# Changes to a minibinder against TusC

The target is the sulfurtransferase complex subunit TusC from Ferrimonas.

Target sequence: MANSTQLTVLFQRAPHGSVSGREGLDLLLLNASYDVVSAAAFVGDGVYQLLANQQPETVASKNHIVTFKALPMYDVDTILVCQQSLQERGISADQLIVDATIVAPSEIAALLGHSKEVLTF

Starting binder sequence: SRAVRILKRKVLRLLRYIAGRGEHAFRAMKEAVRNQFMKVYGGISPALAERKAERLLSKADRLFNRKGYLTASGVEELAEELERIVN

The two are predicted to dock like this:
């Protein structure tokens, strides 16, 4: 079963202003609610989306964090984080707000290559 | 039928939700629409499900490309096309 992912949302940008990351998450959940087989991947500065202390302390930021934690409940079980991106930024796994799968860049490239649709934020 | 009624309601809700939004929302909507048609018509024929979905989505593409987003009137035109596609 080499490819079953219909949509991957790729987070490449920091939560600067938080609009891009919020839209990516919103669209990921929208598609999951319509039973689209969906995945999330975090590379480069996108890994900062998964750090609690990188976002303003607002109601919107807290809802965003809670929503990321709910992804498995919507059957979004494939949540990949680039190991190299974490290492380059000095981020340890215990700083992440979700229980994501930390993988090599090649595994994220494989996910993207086997996804029917990729949306980049 | 009940399945068709649910399809119409879910697709219309989706179109209204992404109305006025940009290309990423539009592309996400297209995947969701394809999935809904496959759920209802795919058991009869996956090719039939694909043809019906693409008929709606081709019109959606034309309406989106006029302004870079779907207008409220564009959604109404798509609602009318949806009725024709499933009847």
């Amino acid at each position: 079963m080499a490819n079953s992912t219909q949509l991957t949302v790729l987070f490449q940008r920091a939560p600067h202003g938080s609009v891009s990351g919020r839209e990516g998450l919103d669209l990921l959940l929208l598609n999951a609610s319509y039973d689209v087989v969906s995945a999330a991947a975090f590379v480069g500065d996108g890994v900062y989306q998964l750090l609690a202390n990188q976002q303003p302390e607002t109601v919107a930021s807290k809802n965003h964090i809670v929503t990321f934690k709910a992804l498995p409940m919507y059957d979004v079980d494939t949540i990949l984080v680039c190991q190299q991106s974490l290492q380059e930024r000095g981020i340890s796994a215990d700083q992440l707000i979700v229980d994501a799968t930390i993988v090599a860049p090649s595994e994220i490239a494989a996910l993207l290559g086997h996804s029917k649709e990729v949306l980049t934020f | 039928s009940r399945a068709v009624r649910i399809l119409k309601r879910k697709v219309l809700r989706l179109l209204r939700y992404i109305a006025g939004r940009g290309e990423h929302a539009f592309r996400a909507m297209k995947e969701a629409v394809r999935n809904q048609f496959m759920k209802v018509y795919g058991g009869i024929s996956p090719a039939l499900a694909e043809r019906k979905a693409e008929r709606l989505l081709s019109k959606a593409d034309r309406l989106f490309n006029r302004k870079g987003y779907l207008t409220a009137s564009g959604v109404e035109e798509l609602a009318e096309e949806l009725e024709r596609i499933v009847n």

All structures and shifts in binding described here come from computation, not measurement.

## Variant 1: R21I

Problem: Binder Arg21, in a loop, forms a salt bridge with target Asp26. What does R21I do?

Solution: Predicted binding is far weaker, and the starting design remains the current lead. No reliable bound arrangement emerges. The lost charge may contribute, as may a poor fit of β-branched isoleucine in this loop.

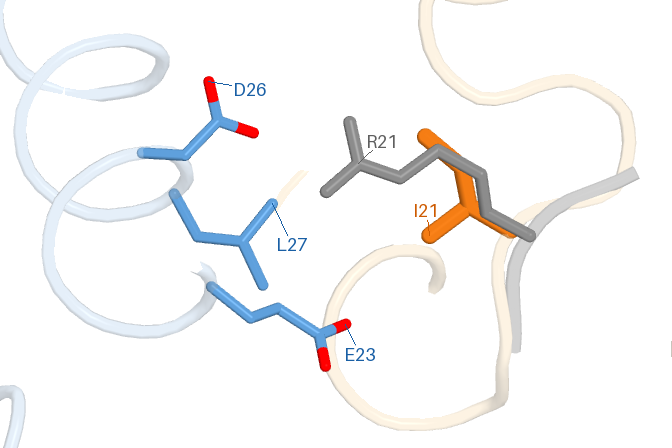
R21I overlaid on the starting pose, with the old side chain gray, the new one orange, and target Glu23, Asp26 and Leu27 blue. Throughout, dashed lines are the polar contacts of just the one model drawn; some don't hold up in repeat predictions, and the text doesn't count them.

## Variant 2: A28V/L57T

Problem: Binder Ala28, in helix 2, rests against target Leu27, and its backbone hydrogen-bonds to target Asn31. Binder Leu57, in helix 3, has no lasting target contact. How does A28V/L57T fare?

Solution: The pair is predicted to be strongly deleterious, and the binder cannot be placed with confidence. Valine may crowd a tight spot, though threonine could also disturb the fold.

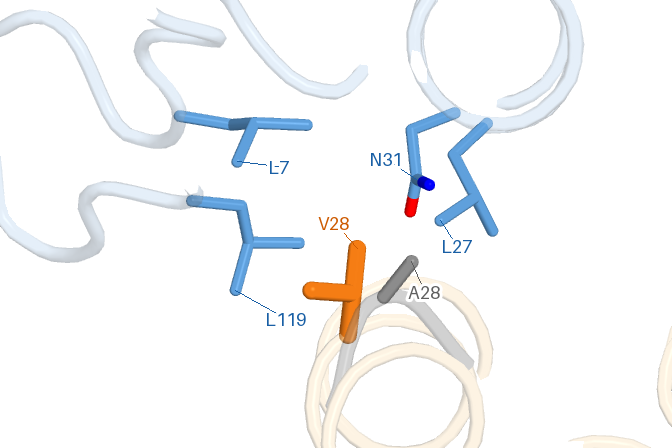
A28V with target Leu7, Leu27, Asn31 and Leu119.

## Variant 3: K10I

Problem: Binder Lys10, in helix 1, makes a backbone hydrogen bond to target Tyr34. What follows from K10I?

Solution: Predicted affinity is much lower, with no dependable model of the complex. A backbone bond need not depend on the side chain, so that contact does not explain the loss.

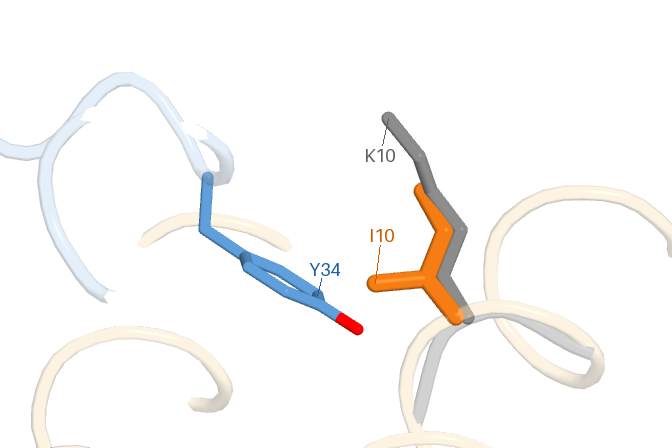
K10I overlaid on the starting pose, beside target Tyr34.

## Variant 4: R13E

Problem: Binder Arg13, in helix 1, only grazes target Tyr34. What happens when R13E reverses its charge?

Solution: The variant is predicted to bind far more tightly and becomes the current lead. Glu13 also just brushes that tyrosine, so contacts offer no explanation. Removing an arginine may ease repulsion within this very positive helix.

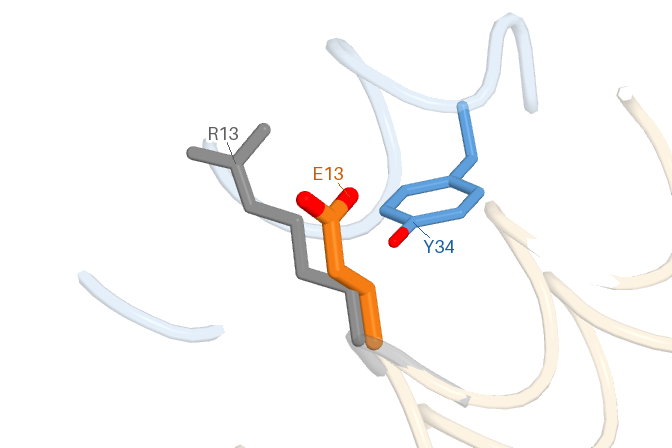
R13E beside target Tyr34.

## Variant 5: K10I/A32L

Problem: In the current lead, Lys10 leans on target Tyr34 as well as bonding to it, and binder Ala32, in helix 2, touches the same residue. What is the effect of K10I/A32L?

Solution: Predicted binding is much weaker, and no convincing complex forms. K10I alone did similar harm earlier and may suffice here, leaving the leucine's effect unknown.

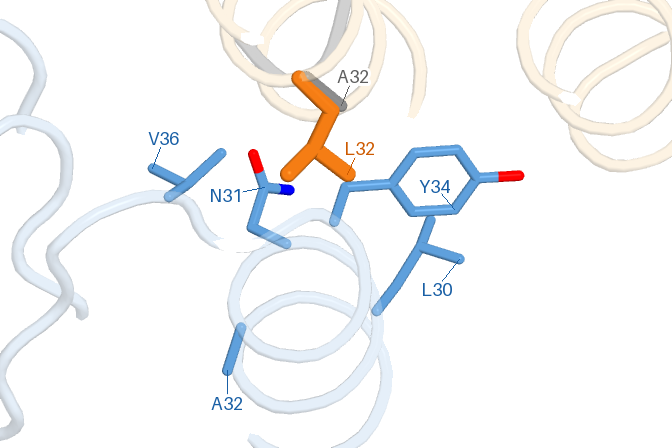
A32L overlaid on the earlier pose, with target Leu30, Asn31, Tyr34 and Val36.

## Variant 6: A32S

Problem: A32S adds a hydroxyl to the binder methyl group that meets target Tyr34. How does the interface respond?

Solution: The change is predicted to be deleterious. Ser32 keeps the tyrosine contact and adds a hydrogen bond to target Asn31. That bond may not repay the cost of stripping water from the hydroxyl.

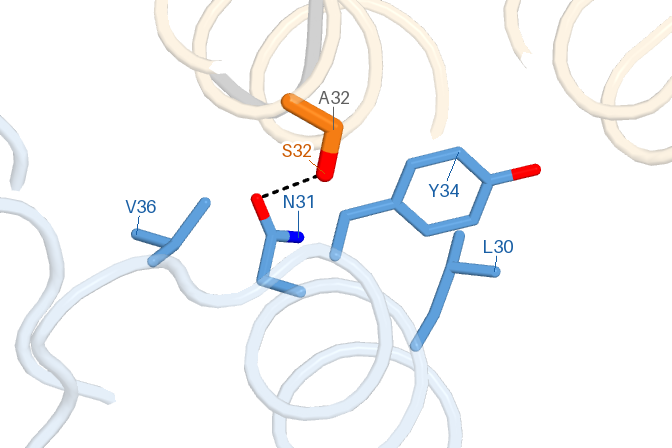
A32S with target Leu30, Asn31, Tyr34 and Val36.

## Variant 7: K10V/E31D

Problem: Binder Lys10 contacts target Tyr34. Binder Glu31, in helix 2, forms a salt bridge with target Lys116 but also lies against the like-charged target Glu117. What does K10V/E31D do?

Solution: Predicted affinity is far lower, and the binder's placement is uncertain. Valine is β-branched like isoleucine and may repeat its problem at position 10, but the shorter acid at 31 could share the blame.

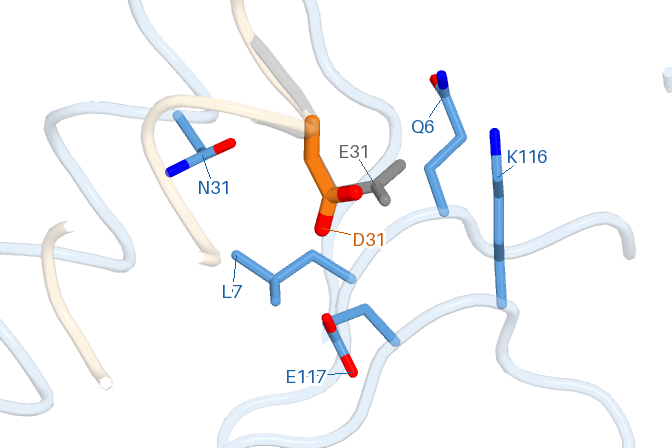
E31D overlaid on the earlier pose, with target Gln6, Lys116 and Glu117.

## Variant 8: N35V

Problem: Binder Asn35, in helix 2, hydrogen-bonds to the backbone of target Tyr34 and Asp35 and touches target Val36. How does N35V compare?

Solution: Predicted binding is stronger, and N35V joins R13E in the current lead. Val35 nestles against target Asp35 and Val36. Target Tyr34 gains a hydrogen bond from binder Glu13 and loses the one from binder Lys10. Nonpolar packing probably suits this target loop better than polar bonds that compete with water.

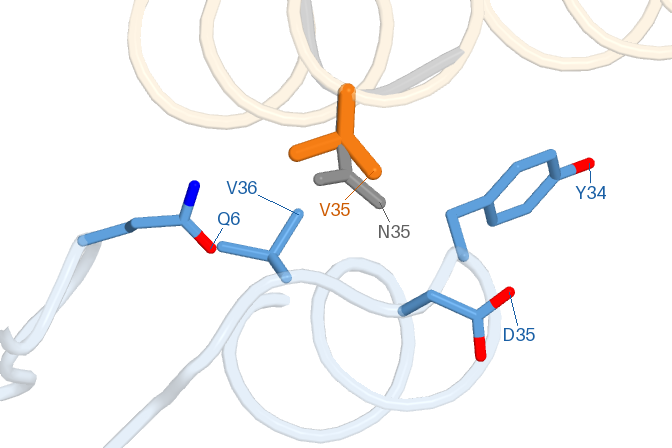
N35V with target Gln6, Tyr34, Asp35 and Val36.

## Variant 9: A28S

Problem: Binder Ala28 meets target Leu27 and bonds through its backbone to target Asn31. What comes of A28S?

Solution: The variant is predicted to bind more weakly. Ser28 hydrogen-bonds to target Asn31 but gives up the leucine contact, suggesting that a small nonpolar group fits this spot better.

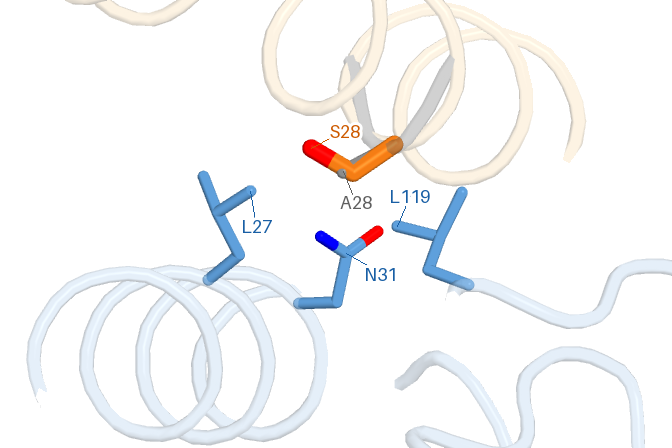
A28S with target Leu27, Asn31 and Leu119.

## Variant 10: R27F

Problem: Binder Arg27, in helix 2, lies along a target strand, touching Glu117 and Leu119, forming a salt bridge with Glu117 and hydrogen-bonding to the Val118 backbone. What does R27F do?

Solution: The change is predicted to be highly deleterious. Phe27 retains only the contact with target Leu119. The likely cause is that its ring supplies neither a charge nor a hydrogen-bond donor.

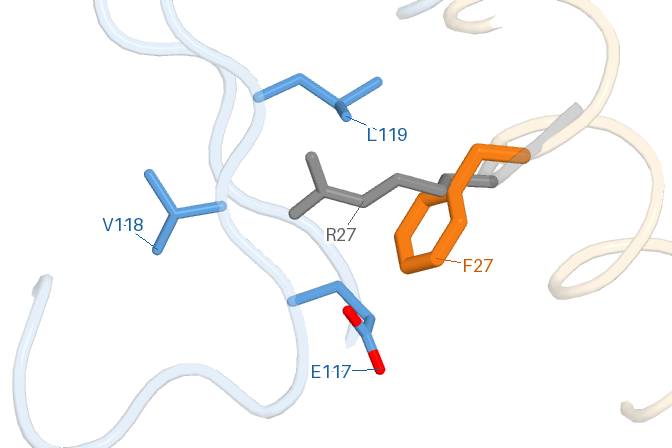
R27F with target Glu117, Val118 and Leu119.

## Variant 11: S58E

Problem: Binder Ser58, in helix 3, makes no consistent contact with the target. How does S58E fare?

Solution: It is predicted to be neutral and is not kept. Glu58 also has no regular partner on the target, which probably explains the indifference.

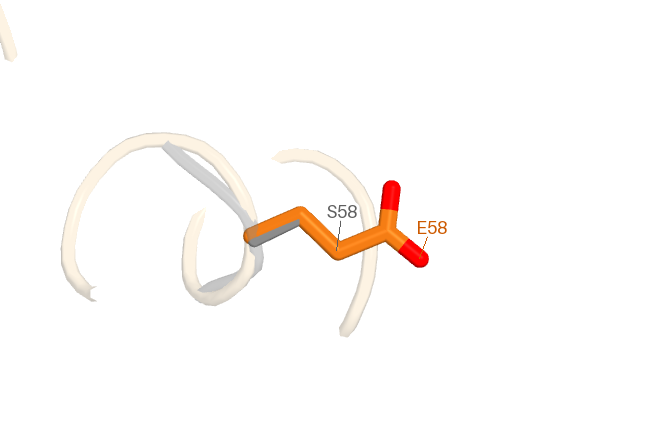
S58E, with no target residue near enough to draw.

## Variant 12: E13G/H24A

Problem: Binder Glu13 hydrogen-bonds to target Tyr34, while binder His24, in helix 2, sits against target Leu119 and Phe121. What happens with E13G/H24A?

Solution: Predicted affinity is about the same, so the current lead stays. Gly13 scarcely reaches the tyrosine, Ala24 still touches target Phe121, and binder Arg27 loses its packing against target Glu117. Unless the changes offset each other, the earlier gain from R13E may owe more to removing arginine than to adding glutamate.

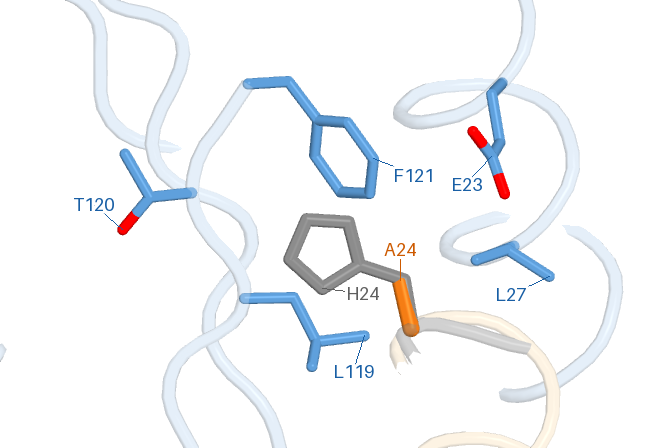
H24A with target Leu119, Thr120 and Phe121.

## Variant 13: R21L/E31V

Problem: Binder Arg21 pairs with target Asp26, and binder Glu31 pairs with target Lys116 beside target Glu117. What is the net effect of R21L/E31V?

Solution: The pair is predicted to be neutral and is not carried forward. Leu21 has no stable target contact, and binder Tyr17 loses its hydrogen bond to target Asp26. Val31 fits against target Gln6, Val36 and Glu117, while binder Arg34 no longer sits near the like-charged target Lys116. A gain at 31 may balance a loss at 21.

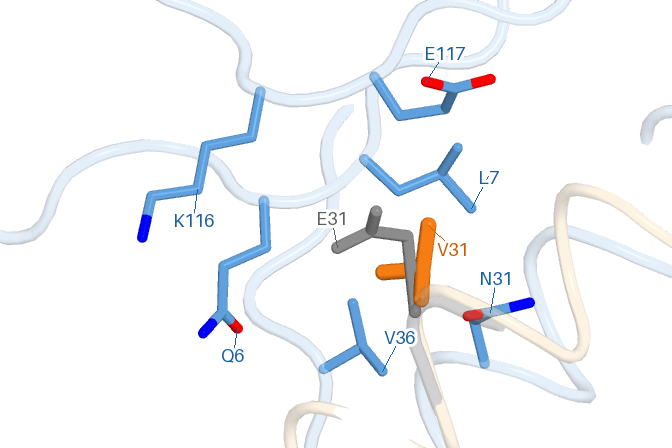
E31V with target Gln6, Val36, Lys116 and Glu117.

## Variant 14: E13W/K39H

Problem: Binder Glu13 bonds to target Tyr34, and binder Lys39, in helix 2, forms a salt bridge with target Asp35. How does E13W/K39H compare?

Solution: Predicted binding is weaker. Trp13 reaches target Leu30 and His39 touches target Asp35, but both original polar links are gone. Since position 13 tolerated glycine alongside H24A, the lost salt bridge is a plausible cause, though tryptophan's bulk cannot be excluded.

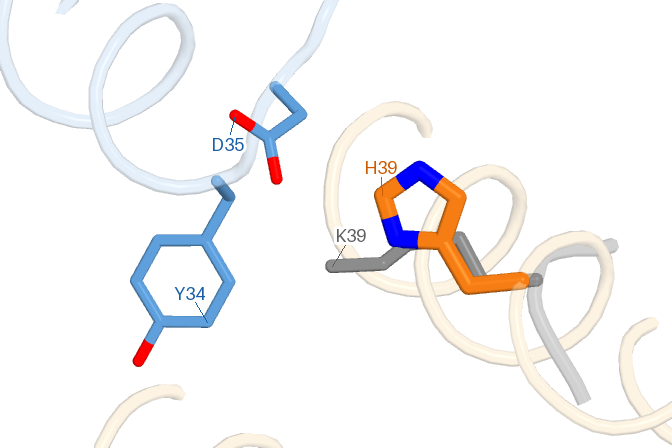
K39H with target Tyr34 and Asp35.

## Variant 15: R27H/V35I

Problem: Binder Arg27 engages target Glu117, Val118 and Leu119, and binder Val35 rests on target Asp35 and Val36. What follows from R27H/V35I?

Solution: The variant is predicted to bind far more weakly. Ile35 adds a contact with target Gln6, but His27 has no steady hold on the target, and binder Tyr17 and Arg21 lose their bonds to target Asp26. Given R27F, losing Arg27 is the likelier cause.

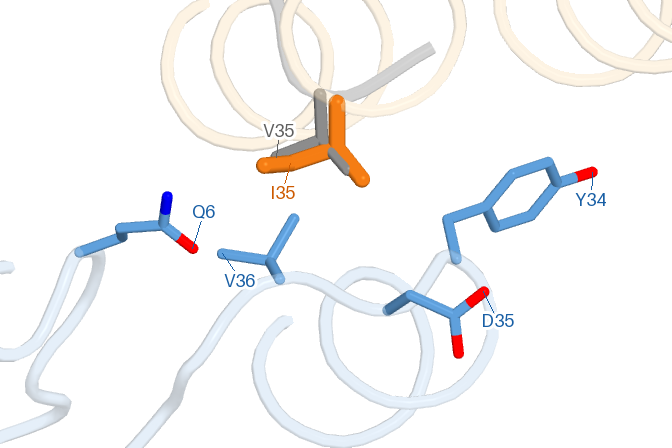
V35I with target Gln6, Tyr34, Asp35 and Val36.

## Variant 16: R21I

Problem: Binder Arg21 still pairs with target Asp26. What does R21I do now that the current lead carries R13E/N35V?

Solution: Predicted affinity is again much lower, with no trustworthy bound structure. The contrast with R21L/E31V suggests that leucine suits the loop better than isoleucine, or that Val31 compensated there.

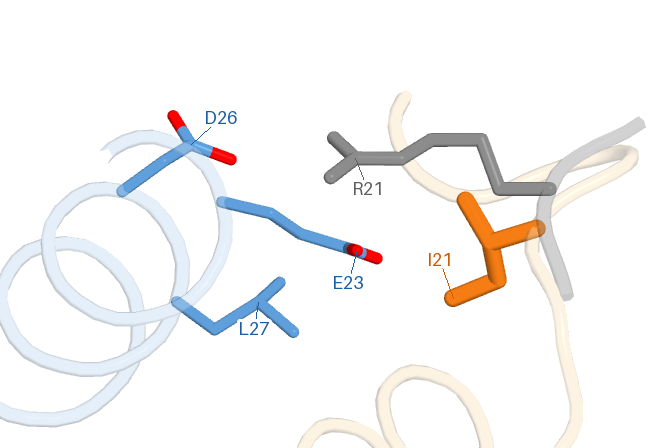
R21I overlaid on the earlier pose, with target Glu23, Asp26 and Leu27.

## Variant 17: R21W/A28V

Problem: Binder Arg21 bridges to target Asp26, and binder Ala28 meets target Leu27 and Asn31. How does R21W/A28V fare?

Solution: The pair is predicted to be strongly deleterious. Trp21 touches target Leu27, and Val28 presses against target Leu27, Leu30 and Asn31. The salt bridge disappears, as do the hydrogen bonds from binder Glu13 and Tyr17. The added bulk may push these polar partners out of alignment.

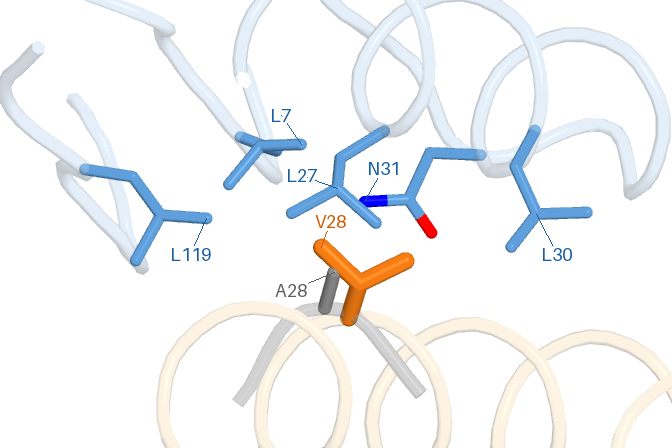
A28V with target Leu27, Leu30 and Asn31.

## Variant 18: H24K/E31V

Problem: Binder His24 lies on target Leu119 and Phe121, and binder Glu31 sits against target Lys116 and Glu117. What comes of H24K/E31V?

Solution: The pair is predicted to be beneficial, and this variant becomes the current lead. Lys24 keeps the contact with target Phe121 and hydrogen-bonds to the backbone of target Thr120. Val31 meets target Gln6, Val36 and Glu117, and binder Ala32 trades its contact with target Tyr34 for a backbone bond to target Asn31. The new bonds and relief of charge repulsion may both help, but neither change is tested alone.

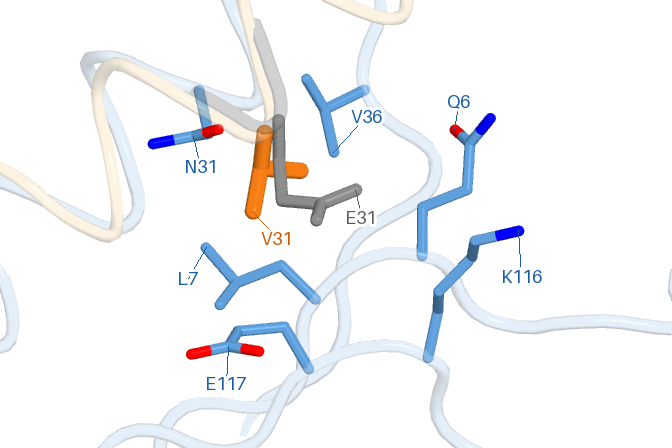
E31V with target Gln6, Val36, Lys116 and Glu117.

## Variant 19: K10Y/V31E

Problem: Binder Lys10 leans on target Tyr34, and binder Val31 touches target Gln6, Val36 and Glu117. What does K10Y/V31E do?

Solution: Predicted binding is far weaker, so the current lead stands. Tyr10 still touches target Tyr34, and Glu31 restores the salt bridge with target Lys116. However, binder Arg34 is again near that lysine, and binder Tyr17 and Arg21 lose their bonds to target Asp26. The binder may have shifted, and either change could be responsible.

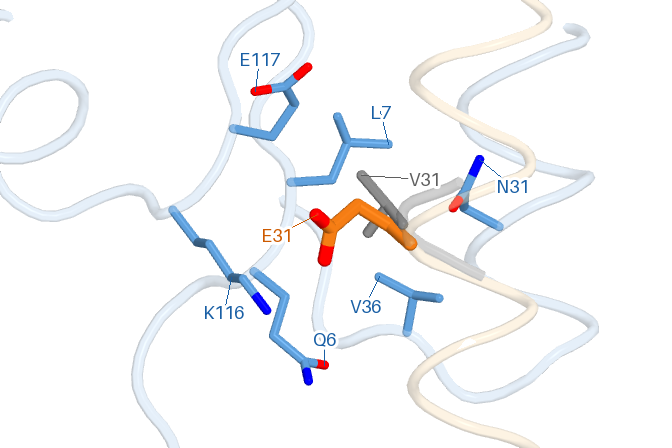
V31E with target Gln6, Val36, Lys116 and Glu117.

## The final design: R13E/H24K/E31V/N35V

Variant 18 is the best overall, with a confidently modelled interface and much higher predicted affinity than the starting design.

Final binder sequence: SRAVRILKRKVLELLRYIAGRGEKAFRAMKVAVRVQFMKVYGGISPALAERKAERLLSKADRLFNRKGYLTASGVEELAEELERIVN

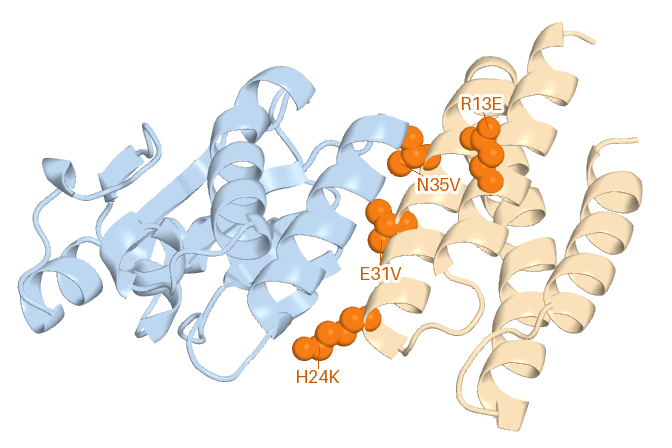
The whole final complex, with the target pale blue, the binder pale orange, and side chains that differ from the start as orange spheres.

## What this target wants from a binder

The predictions favor compact nonpolar side chains along binder helix 2, flanked by long, positively charged ones. Alanine suits positions 28 and 32, near target Leu27 and Asn31. Valine suits position 35, beside target Val36, and also position 31 when paired with Lys24.

Among the charged binder residues, Arg27 has the clearest support, engaging target Glu117 and the strand backbone. Binder Arg21 and Tyr17 hold target Asp26, and binder Lys39 pairs with target Asp35. In binder helix 1, Lys10 and Leu14 lie against target Tyr34, and position 13 does better with glutamate than with arginine.

The predictions disfavor serine at binder positions 28 and 32, despite its hydrogen bonds, and isoleucine at 21. Every variant that replaces Lys10 or Arg27, or puts a larger nonpolar residue at 28 or 32, is also predicted to bind far more weakly, although most of these carry a second change.